# Editing a minibinder against a SocA-like Panacea domain

The starting design is an 81-residue minibinder that lays helices 1 and 3 against its target, a bacterial antitoxin SocA-like Panacea domain-containing protein. All structures and binding effects here are model predictions, and experiments might show something different.

Target: MLTSLDVAEYFISMQTDDAGDAISNLKLQKLLYYAQGYSLALRDGPLFNDDFQAWEHGPVIPAIYRRFSKYRSGAIPKPENFSLKKYSAEEREFLDDIYYTYGQFSAWALREMSHQTTPWKEAARNEIISRESMKQFFKTQVDNDQTQTIPNHC

Starting design: MNWLTIMYAIREVKKTGDLEEWKRAYKRARSLYVSIAKRLIASAENGDSVDQTEKELRNVIRKLDRLEKVKQKILEKEKKQ

In silico complex, binder last:
């Protein structure tokens, strides 16, 4: 099982030199949130063991937040000795899909999007966001792209 | 949100072995491939960076390769019947 830092470093390593691709601490937290949510929904298990807390600016892993807090709102530098060796081919494919889906958005846009997710909205502020709530919510997000209609009783 | 929809579709086809679901998943992936290829060409013609688009192209090619492998497993299972 990967650690949350392993996944964080994967996303940070994907930054390009383009100014719009910078990954701040806030943006990183949101990428991690979506990665874990879709792992629970699509891979039938967590990507990492850390839990998210429902902070004012969206879901956060406190240990990762503290790890990168010295960069404030700036881009987190790429890891010096980053290696793909610890990531399976399946893990890399999944993480790439998350990055290409969400990495195009600004930190502010991802923050606003995270506020619209049921797991964050229903969690008490500064408390742990339930993995079960994340699993249930993110399952609904993939079904909506299948041109399915809402059931008749909705 | 085409990437995660394709990933979900591939997982479902692997579980069901449904060739009609496979055809729909393949069509999504191929449509995405065409879209990315067009963006790559446009970026190259404008002298823009192609780094990100080239990475996306590699990613969709991996999806198409995986779909082909899934199709072969479905067809192999049907020959056993």
């Amino acid at each position: 099982m990967l650690t949350s830092l392993d996944v964080a470093e994967y996303f940070i390593s994907m930054q390009t030199d383009d100014a719009g691709d910078a990954i701040s601490n806030l943006k990183l937290q949101k990428l991690l949130y979506y990665a874990q949510g879709y792992s629970l929904a699509l891979r039938d298990g967590p990507l990492f063991n850390d839990d998210f807390q429902a902070w004012e600016h969206g879901p956060v892993i406190p240990a990762i937040y503290r790890r990168f807090s010295k960069y404030r709102s700036g881009a987190i530098p790429k890891p010096e000795n980053f290696s793909l060796k610890k990531y399976s081919a399946e893990e890399r494919e999944f993480l790439d899909d998350i990055y290409y889906t969400y990495g195009q958005f600004s930190a502010w846009a991802l923050r606003e999007m995270s506020h619209q997710t049921t797991p964050w909205k229903e969690a008490a502020r500064n408390e742990i966001i339930s993995r079960e709530s994340m699993k249930q919510f993110f399952k609904t997000q993939v079904d909506n792209d299948q041109t399915q209609t809402i059931p008749n009783h909705c | 949100m085409n990437w995660l929809t394709i990933m979900y579709a591939i997982r479902e086809v692997k579980k069901t072995g449904d060739l009609e679901e496979w055809k729909r998943a393949y069509k999504r992936a191929r449509s995405l491939y065409v879209s990315i290829a067009k963006r790559l060409i446009a970026s190259a013609e404008n002298g823009d960076s192609v780094d990100q688009t080239e990475k996306e192209l590699r990613n969709v090619i991996r999806k198409l390769d995986r779909l082909e492998k899934v199709k072969q497993k479905i067809l192999e299972k049907e020959k056993k019947q």

On helix 1, binder W3, L4, M7 and Y8 cover a largely hydrophobic patch that includes target Y38, L42, F94, I98, Y100 and V142. On helix 3, binder R62, K63 and R66 form salt bridges with an acidic stretch made of target E93, D96 and D97. Each candidate applies its edits to the running best binder, initially this design.

## 1. What do D51E and K63V do?

Prediction: The pair is predicted to weaken binding greatly. On helix 3, binder K63 bridges target E93 and D97, whereas binder D51 has no lasting contact. The candidate cannot be placed reliably, plausibly because valine offers those acids no positive charge. The starting design stays.

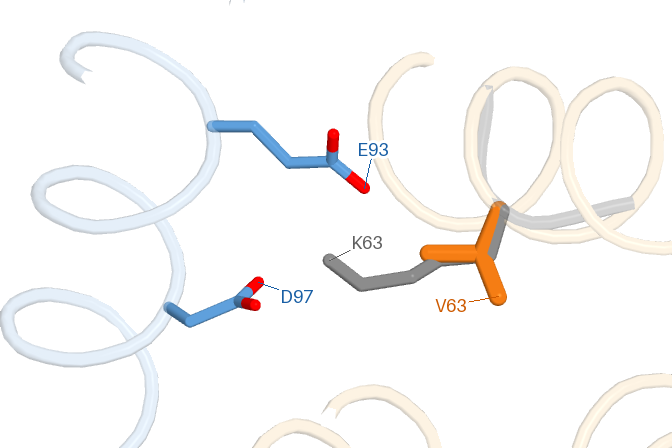
K63V laid onto the earlier pose near target E93 and D97, with the old side chain gray, the new one orange and target residues blue. Throughout, dashed lines are the polar contacts of just the one model drawn; some don't hold up in repeat predictions, and the text doesn't count them.

## 2. How do M1R, W3Y, K55I and R62H fare?

Prediction: Much weaker binding is expected, and the edits are dropped. Binder W3 rests on target D97 and Y100, and binder R62 pairs with target D96; the other two positions only graze the surface. Shrinking the aromatic ring and losing a charge could both cost, but no dependable pose emerges to show it.

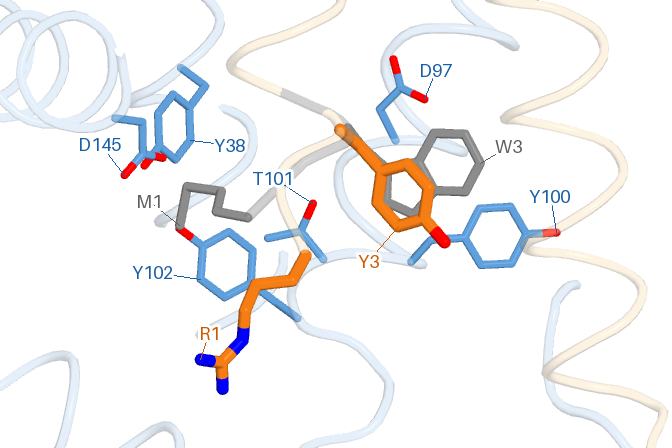
M1R and W3Y near target Y38, D97, Y100 and T101.

## 3. What follows from W3L and R11Y?

Prediction: These helix 1 edits are predicted to weaken binding, so neither is kept. Leucine lacks the broad ring that lies against target Y100. Binder R11 touches target L42 and hydrogen-bonds to its backbone, but what tyrosine does there is unclear because the candidate's placement is uncertain.

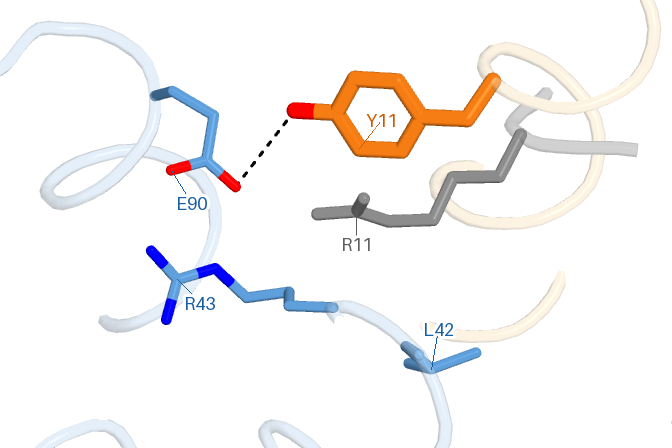
R11Y near target L42, R43 and E90.

## 4. What happens with M1L, R11K, D51E and E56A?

Prediction: Modelled binding is essentially unchanged, and the starting design remains. Binder K11 keeps the backbone hydrogen bond to target L42, and binder A56 still meets target Y100. Binder L1 and E51 reach target Q141 and T16 respectively, while binder M7 leaves target E93 and D97, so gains and losses may cancel. That D51E is tolerated here points toward K63V as candidate 1's problem.

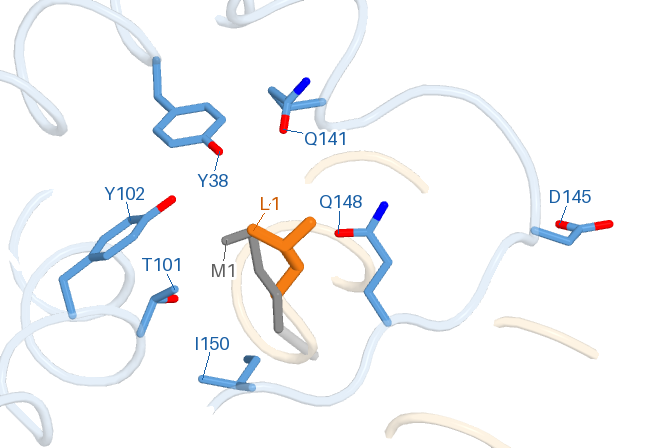
M1L near target Y38, T101, Y102 and Q141.

## 5. How does binding respond to E21Y and K55R?

Prediction: This candidate is predicted to strengthen binding greatly and becomes the running best. On helix 3, lysine only brushes target M14 and Y100, whereas arginine hydrogen-bonds to the backbone of target M14. Its branched, donor-rich tip may suit that spot. On helix 2, binder Y21 makes a new but faint contact with target D143. The gain belongs to the pair, and comes although binder R62 loses its bridge to target D96.

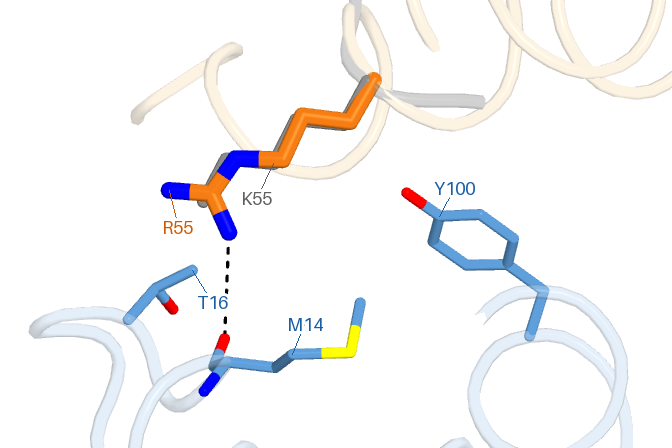
K55R near target M14, T16 and Y100.

## 6. What do R24F and N59Y change?

Prediction: Binding is predicted to weaken sharply, and the candidate is set aside. On helix 2, R24F trades salt bridges with target D143 and D145 for packing against target T149 and I150. On helix 3, binder Y59 keeps asparagine's contacts and adds others, including backbone hydrogen bonds to target E93 and D97. However, the pose shifts and helix 1 sheds some packing, which together with the lost bridges may outweigh those additions.

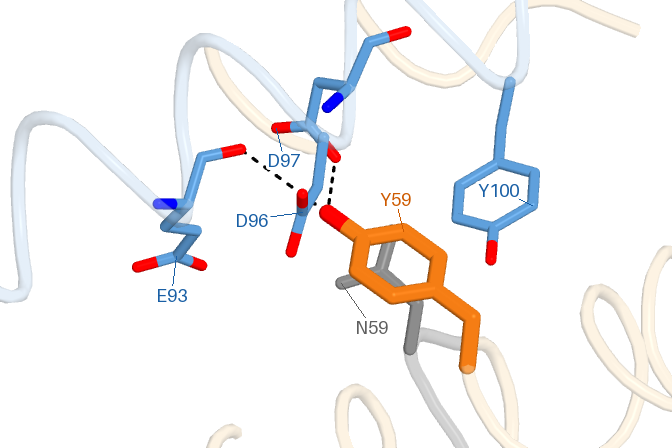
N59Y near target E93, D96, D97 and Y100.

## 7. What is the effect of N2S, L4V, R24Y and R39V?

Prediction: A large loss of binding is predicted, leaving the running best in place. Binder N2 hydrogen-bonds to target Y38, and binder L4 nestles among target Y38, L42, F94 and I98. Valine may fit that patch poorly, and R24Y removes a charge facing target acids. Without a trustworthy pose, the causes remain unresolved.

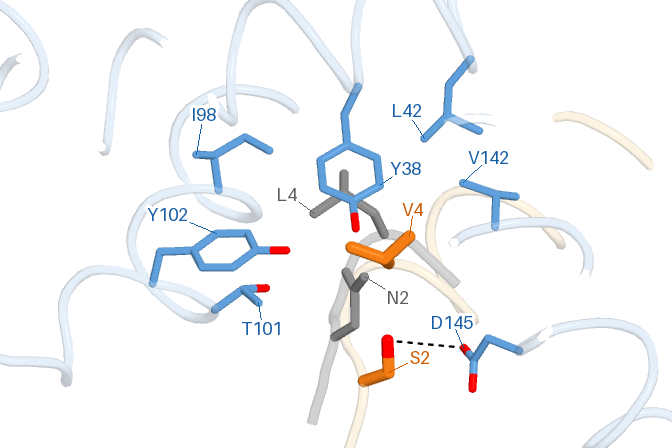
L4V and N2S near target Y38, L42, I98 and T101.

## 8. Where do R39K and N59R lead?

Prediction: They are predicted to weaken binding and are discarded. Binder position 39 stays off the interface. Binder N59 hydrogen-bonds to target D97 and touches target Y100, while arginine keeps that packing and bridges target E93, D96 and D97. These contacts look favorable and do not explain the result.

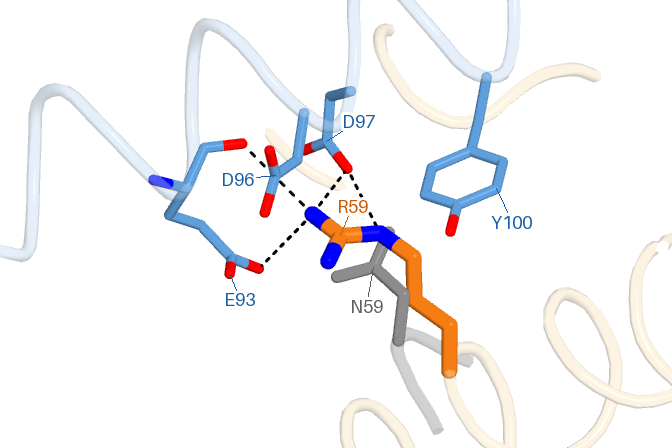
N59R near target E93, D96, D97 and Y100.

## 9. How do R55V and R66Q fare?

Prediction: Computed binding is far weaker, so both arginines stay. Valine's side chain cannot hydrogen-bond to the backbone of target M14, and glutamine cannot form the salt bridge with target E93. Loosening helix 3 at two separate points may be why no convincing pose appears.

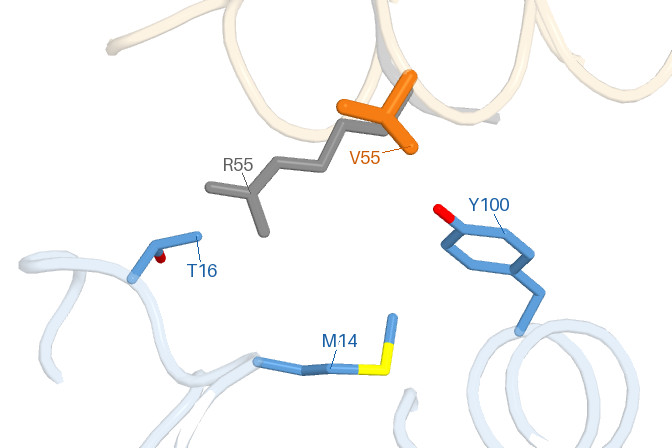
R55V laid onto the earlier pose near target M14, T16 and Y100.

## 10. What comes of T5S, S31T, S49D and R66H?

Prediction: The set is predicted to weaken binding substantially and is not adopted. S49D, in a loop, puts a negative charge beside target D18, and R66H gives up the bridge to target E93. Binder Y8 and R11 also lose hydrogen bonds. Poorer charge matching is a plausible cause, since binder positions 5 and 31 have little or no contact to lose.

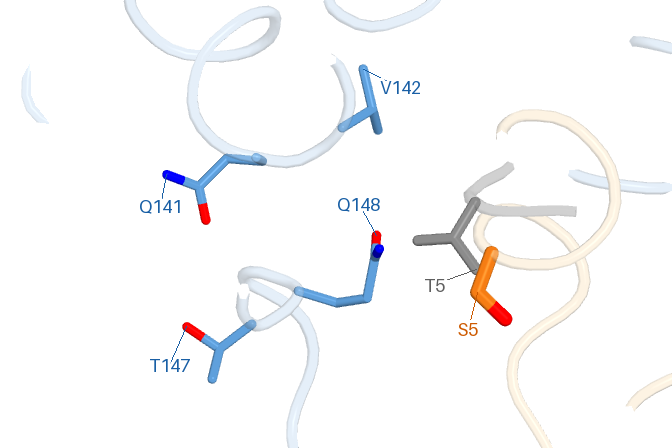
T5S near target Q141 and V142.

## 11. What do R24G and R55H do?

Prediction: Far weaker binding is predicted, and the running best holds. Glycine has no side chain to bridge target D143 and D145, and may destabilize helix 2. Histidine may be too short to reach the backbone of target M14. Both readings are tentative, as the candidate has no reliable placement.

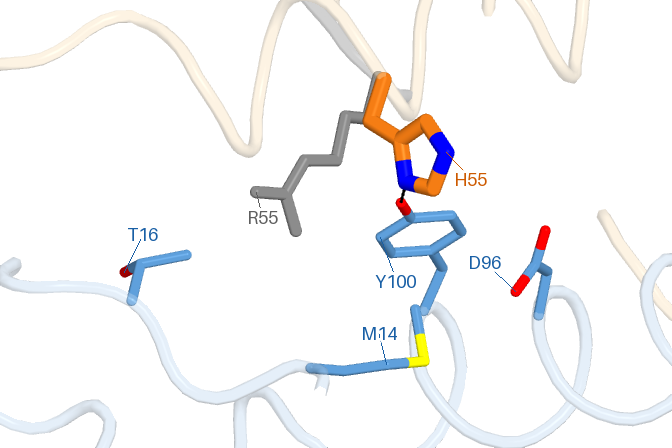
R55H near target M14, T16, D96 and Y100.

## 12. How does binding respond to R24E and K27M?

Prediction: These helix 2 edits are predicted to weaken binding greatly and are left behind. Binder position 27 has no settled contact before or after. R24E loses the salt bridges to target D143 and D145, so reversing the charge near those acids is the likelier cause.

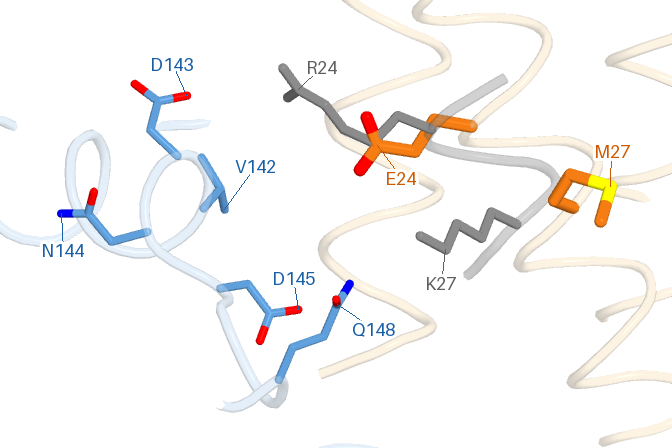
R24E and K27M near target D143, N144 and D145.

## 13. What happens with T5Q, E20Q, R28M and Q52F?

Prediction: Together they are predicted to strengthen binding, and all four enter the running best. Early in helix 3, binder Q52 only skims the target, whereas phenylalanine settles against target Y99, Y100 and Q104. A ring suits these aromatic neighbors and may drive the gain, though it is not tested alone. Binder Q5 stays peripheral, Q20 makes no contact, and R28M gives up a backbone hydrogen bond to target N144.

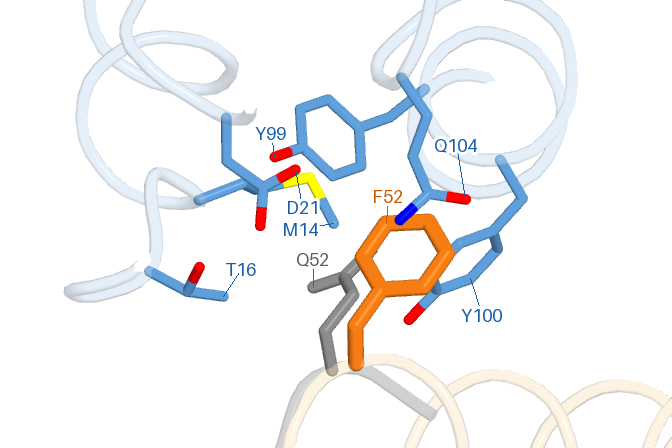
Q52F near target D21, Y99, Y100 and Q104.

## 14. What follows from M7S and F52M?

Prediction: Binding is expected to weaken sharply, so neither edit stays. On helix 1, binder M7 spans target L42, E93, F94 and D97, while serine offers only a hydrogen bond to target D97. Binder M52 retains target Y99 and Y100 but loses target Q104. Reduced nonpolar coverage at either site could account for the drop.

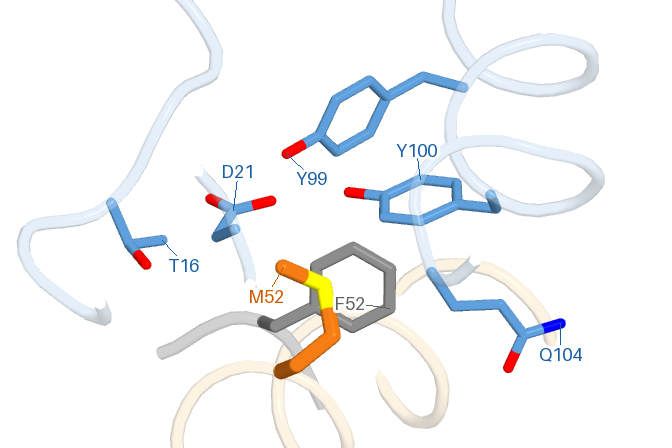
F52M near target Y99, Y100 and Q104.

## 15. What is the effect of R11I and N59Y?

Prediction: Stronger binding is predicted, making this candidate the running best. Binder I11 still touches target L42, without arginine's hydrogen bond there or its salt bridge to target D44. Binder Y59 preserves asparagine's contacts, adding packing against target D96 and backbone hydrogen bonds to target E93 and D97. Tyrosine makes the same contacts in candidate 6, suggesting that the loss there comes from R24F or from that combination. Neither edit is isolated here.

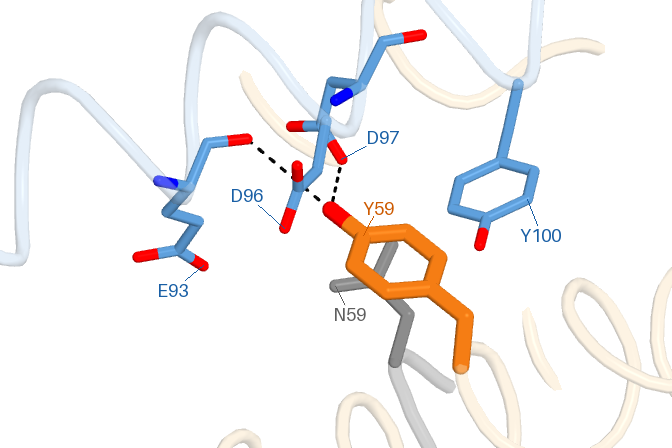
N59Y among target E93, D96, D97 and Y100.

## 16. Where do L4F and V60L lead?

Prediction: The pair is predicted to weaken binding greatly and is not kept. On helix 1, binder F4 retains leucine's partners and adds target L42, which binder M7 no longer touches. Binder position 60, on helix 3, stays away from the target. The ring may crowd its neighbor, or V60L may disturb the binder's own packing, but the contacts do not settle it.

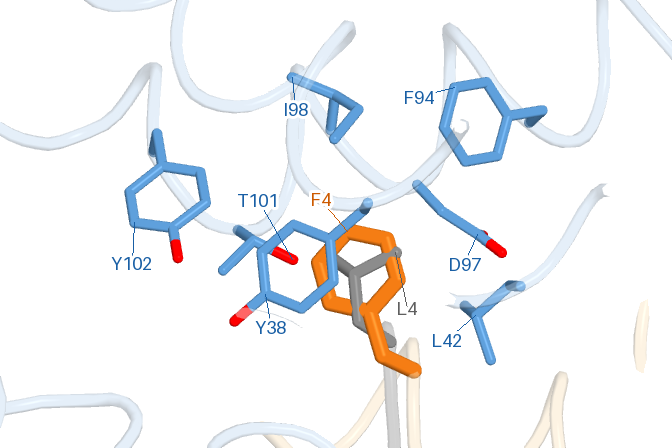
L4F near target Y38, L42, F94 and I98.

## The final design

Candidate 15 is the overall best, with a confidently modelled interface and much stronger predicted binding than the start. It carries T5Q, R11I, E20Q, E21Y, R28M, Q52F, K55R and N59Y.

Final sequence: MNWLQIMYAIIEVKKTGDLQYWKRAYKMARSLYVSIAKRLIASAENGDSVDFTERELRYVIRKLDRLEKVKQKILEKEKKQ

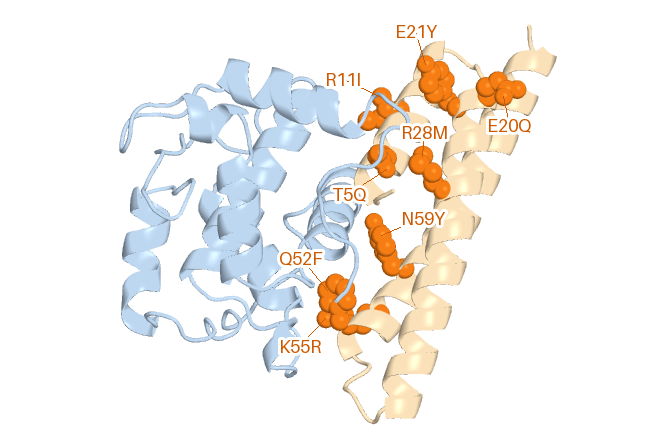
The final complex, with the target pale blue, the binder pale orange and side chains that differ from the start as orange spheres.

## What this target wants from a binder

Because every candidate combines edits, preferences at single positions are inferences. On helix 1, the predictions favor well-fitted hydrophobic side chains: binder W3 against target Y100, binder L4 against target Y38 and I98, and binder M7, Y8 and I11 around target L42.

On helix 3, they favor aromatic residues at binder positions 52 and 59, both meeting target Y100, and arginine at 55 to reach the backbone of target M14. Binder K63 and R66 supply positive charge to the acidic stretch around target E93. Binder R24 also seems worth keeping: its salt bridges are not among the final design's main contacts, but every candidate replacing it has much weaker predicted binding.

The predictions argue against removing those charges, placing acids near target D18 or D143, shrinking binder W3 or M7, and swapping binder L4 for valine or phenylalanine. Extra salt bridges are no guarantee either, as the candidate with arginine at binder position 59 shows.